The surface we set out to cover was a mostly helical patch on a recombinase family protein, where methionines, alanines and a tryptophan lay among polar side chains. Our binder was a minibinder of 67 residues.

Here is the target: MEGQKREWIYCAIDAPEDSGNTLKDQRQQLMDYAEQMGFEIAGSASDTGRQPFWERSGFCEFIESAKNGRTDILLLASLHCIGHTAMQLAQFQAMAGSLGIEVYSPMTGAMQFCQ

And here is the starting binder: SSEEEAEEEDRRDLREMRRVIDWFIDNLGVSEKSIRKLRKLIRNFDGLSEESKEELLEHLERRVREQ

Every structure and effect I describe came from computation, so treat them as plausible predictions that nobody has measured.

At the start, the binder's first helix gathered Asp13, Glu16 and Met17 around target Met87, while its Val20 and Trp23 met target Trp54. Its second helix ran past target Ala90, Ala94 and Ser98. Each variant was built on the best design so far, which I call the baseline, and compared with it.

We began with M17L, which was predicted to bind much more weakly. Binder Met17 had rested against target Met87, and with leucine the binder could not be placed reliably. Perhaps a side chain that branches earlier fitted this spot poorly.

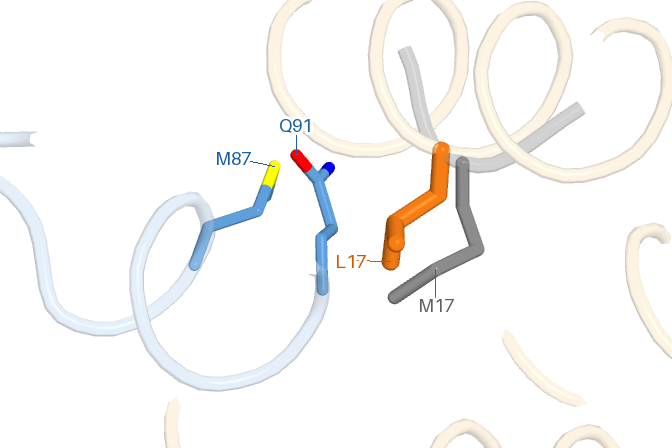
M17L is shown with the old side chain in gray, the new in orange, and target Met87 and Gln91 in blue. In every panel, a dashed line is a polar contact in that particular model; a bond that most other predictions lack is treated as absent in the text.

With S34Q, predicted affinity decreased. Binder Ser34 had made a hydrogen bond to target Ser98, which the glutamine only grazed, and binder Trp23 lost contact with target Met95. The longer side chain probably overshot its partner.

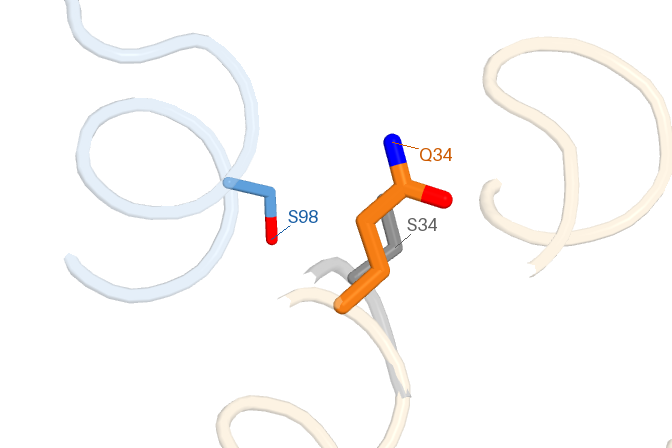
S34Q is shown beside target Ser98.

For R15P, the predicted effect was large and positive, and this became the baseline. Neither residue held a lasting contact with the target. Elsewhere the packing shifted: binder Val20, for example, traded target Trp54 for Met87, and binder Leu28 reached target Met95. Proline may have reshaped the first helix, but the contacts alone did not explain the gain.

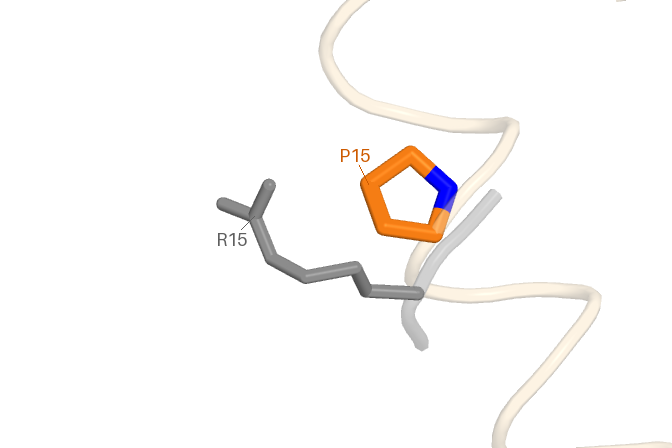
R15P is shown with no target residue near enough to draw.

Next came K33R+S34W+L41V+F45N, and predicted binding was far weaker. The original residues had touched target Ser98, Ala94, Ala90, Met87 and Ala86, but now no dependable complex emerged. I could not pin that on any one mutation.

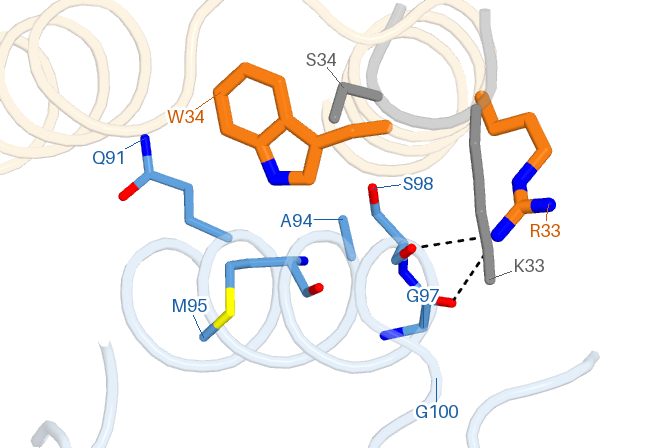
K33R and S34W are shown with nearby target residues, including Ala94, Gly97 and Ser98.

E16K+M17F+N27Q+L41F sharply decreased predicted affinity. These positions had covered target Met87, Ala90 and Ala94 and supplied a backbone hydrogen bond to target Lys67. The variant's placement was uncertain, leaving the individual effects unresolved.

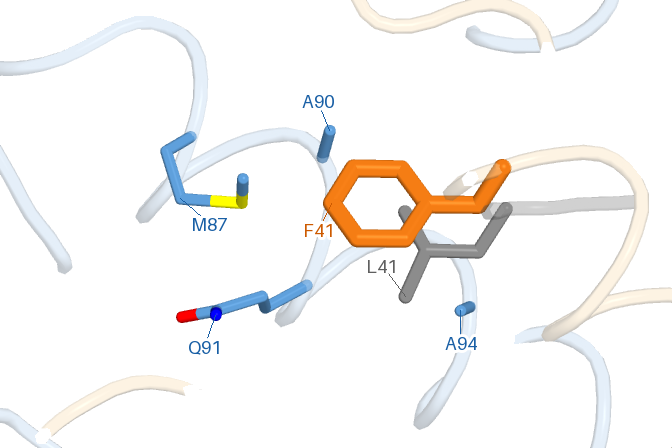
L41F is shown with target Met87, Ala90, Gln91 and Ala94.

W23Y was predicted to bind far more weakly. Binder Trp23 had lain against target Trp54 and Met95, and tyrosine gave no trustworthy arrangement. Its smaller ring may have covered too little of this hydrophobic surface.

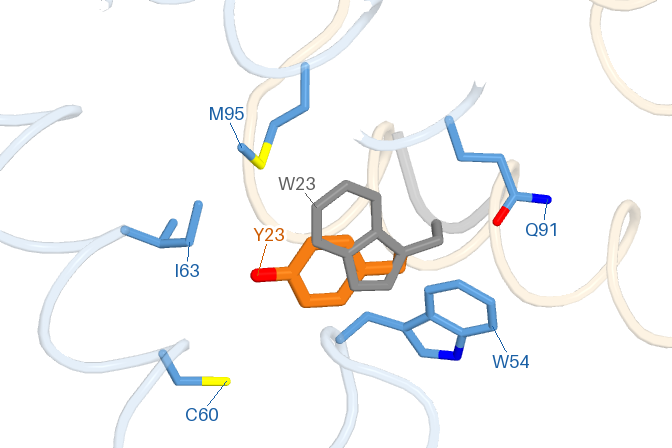
W23Y is shown amid target residues including Trp54, Ile63 and Met95.

The predicted effect of K37L was strongly negative. Binder Lys37 had stretched along target Gly97 and Ser98. With leucine, there was no convincing complex from which to read a cause.

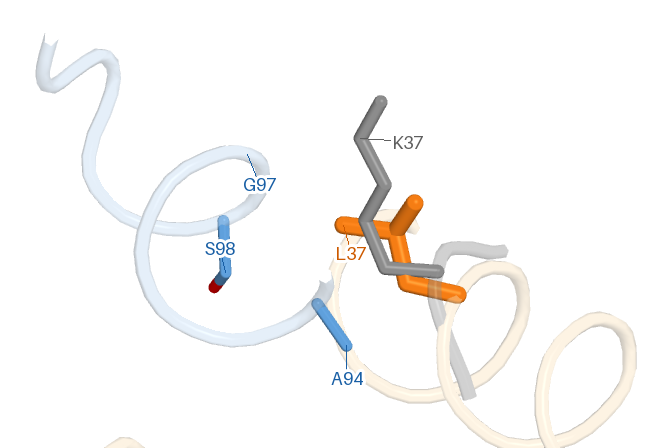
K37L is shown with target Ala94, Gly97 and Ser98.

V20F was predicted to bind more tightly and joined the baseline. The valine had touched target Met87 and Gln91, whereas phenylalanine met Trp54 and Gln91. Binder Trp23 also gained a hydrogen bond to the backbone of target Trp54. Although some contacts elsewhere disappeared, the larger ring plausibly filled the space beside that tryptophan better.

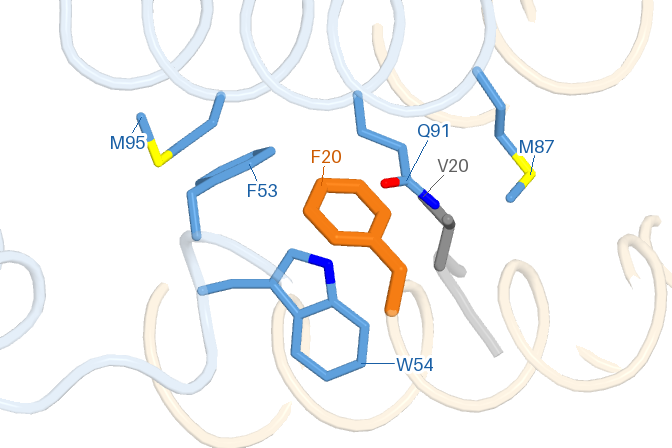
V20F is shown with target residues including Phe53, Trp54 and Gln91.

With M17A+N27F+K37H+F45V, predicted affinity fell steeply. Binder His37 added a hydrogen bond to the backbone of target Gly97, and position 27 kept its backbone bond. However, Ala17 scarcely reached target Met87 and Gln91, Val45 lost target Ala86, and binder Trp23 lost its hydrogen bond. Together, the losses apparently outweighed the additions.

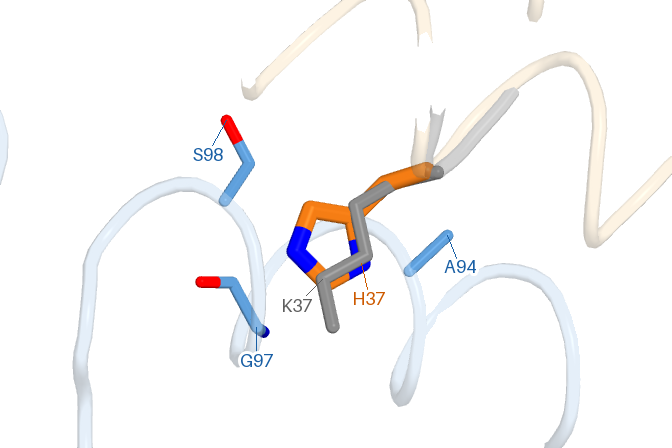
K37H is shown with target Ala94, Gly97 and Ser98.

K37L then came up again, and predicted binding was essentially unchanged, so the baseline stayed. Leucine lay against target Gly97 and Ser98 as lysine had, suggesting that a hydrocarbon chain sufficed there. Notice that the two backgrounds differed only by V20F: the cost of one mutation depended on another.

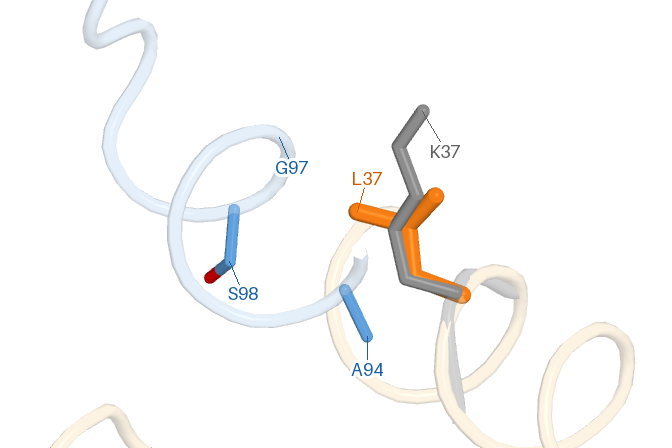
K37L is shown facing target Ala94, Gly97 and Ser98.

For F20W+F24I+L41A+F45V, predicted binding was weaker. Binder Trp20 extended to target Ala94 and Met95, but Ile24 lost target Ser98, Ala41 hardly reached the target, and Val45 lost target Ala86. The hydrogen bond from binder Trp23 also vanished. One larger ring seemingly could not offset three smaller side chains, though it may itself have contributed to the loss.

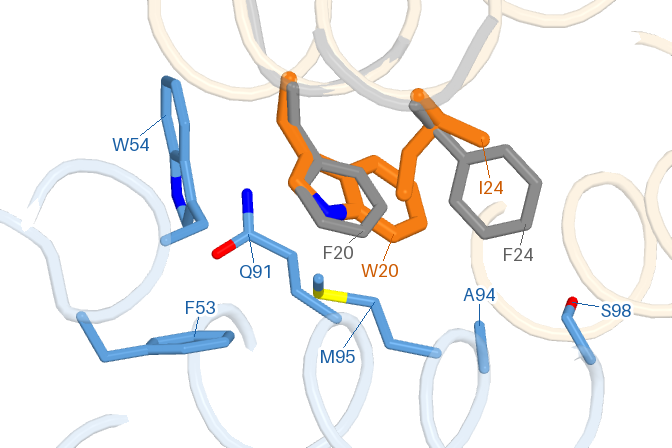
F20W and F24I are shown with target residues including Trp54, Gln91 and Met95.

L14F+K37L+F45T+D46P increased predicted affinity, and all four mutations entered the baseline. Binder positions 14 and 46 had no persistent target contact before or after. Leu37 kept target Gly97 and Ser98, while Thr45 kept target Met87 but lost Ala86. Binder Leu28 gained target Leu99 as several other contacts faded. The contacts offered no clear explanation, and the credit belonged to the group.

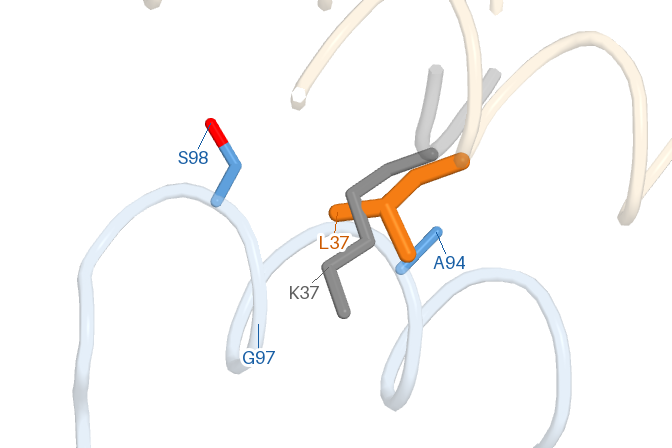
K37L is shown alongside target Ala94, Gly97 and Ser98.

The predicted effect of M17Q was neutral, and methionine stayed. Glutamine still leaned on target Met87 and replaced packing against target Gln91 with a hydrogen bond. Its methionine-like reach may explain why it was tolerated, although leucine had been tried on a different baseline.

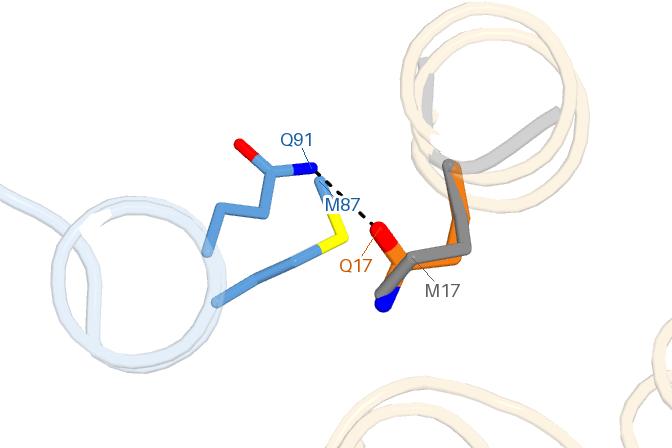
M17Q is shown with target Met87 and Gln91.

F20S greatly decreased predicted affinity. In this baseline, binder Phe20 touched target Phe53, Trp54 and Gln91. Serine kept contact with Trp54 and hydrogen-bonded to Gln91, but lost Phe53. That polar bond was probably a poor substitute for burying an aromatic ring.

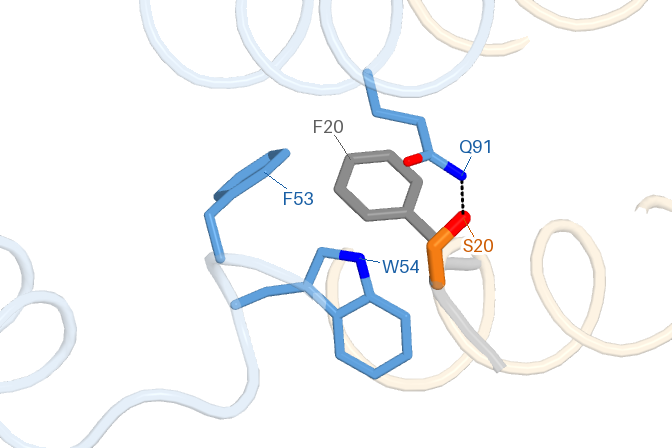
F20S is shown with target Phe53, Trp54 and Gln91.

L28F was predicted to bind more weakly. Binder Leu28 had sat against target Lys67 and Leu99, and phenylalanine kept both while adding Met95 and Ser98. The wider contact did not explain the decline, though the ring may have crowded the site.

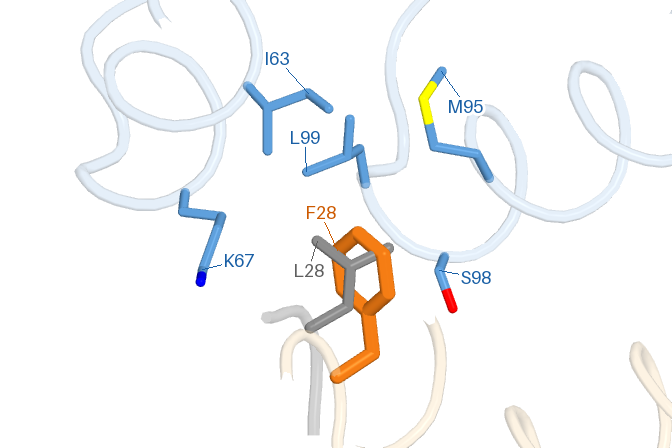
L28F is shown with target residues including Lys67, Met95 and Leu99.

With K33R, predicted affinity held about level, and lysine stayed. Binder Lys33 had hydrogen-bonded to the backbone of target Gly97, whereas arginine only brushed target Gly97 and Gln115. That bond presumably contributed little.

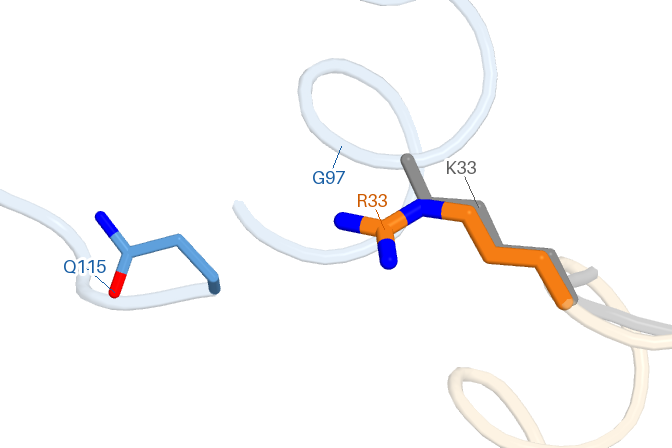
K33R is shown with target Gly97 and Gln115.

The best design overall therefore carried L14F+R15P+V20F+K37L+F45T+D46P. It was predicted to bind far more tightly than the start, with a confidently modelled interface.

Here is its sequence: SSEEEAEEEDRRDFPEMRRFIDWFIDNLGVSEKSIRLLRKLIRNTPGLSEESKEELLEHLERRVREQ

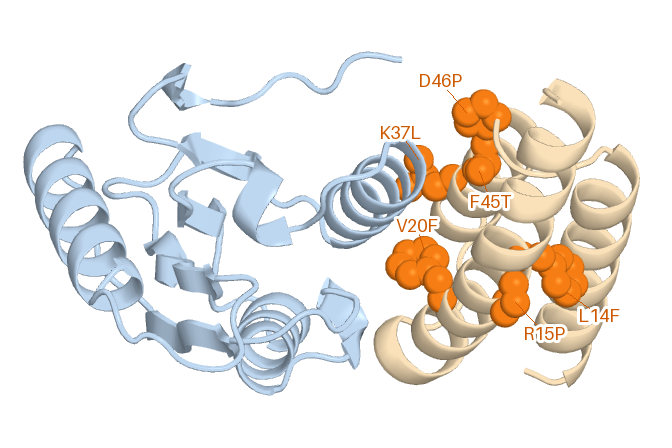
The whole final complex is shown with the target in pale blue, the binder in pale orange, and side chains that differ from the start as orange spheres.

So what did this target want from a binder? The predictions favored an aromatic core, with binder Phe20 against target Phe53, Trp54 and Gln91, and binder Trp23 against target Trp54, Ile63 and Met95. Around it, they favored a long, flexible methionine or glutamine at binder position 17 for target Met87, leucine at 28 for target Lys67 and Leu99, and a small serine at 34 to bond with target Ser98. Away from direct contact, they favored proline at 15. Position 33 accepted lysine or arginine, and position 37 accepted leucine once Phe20 was present. They argued against shrinking the rings at 20 and 23, putting leucine at 17, or enlarging 28 and 34.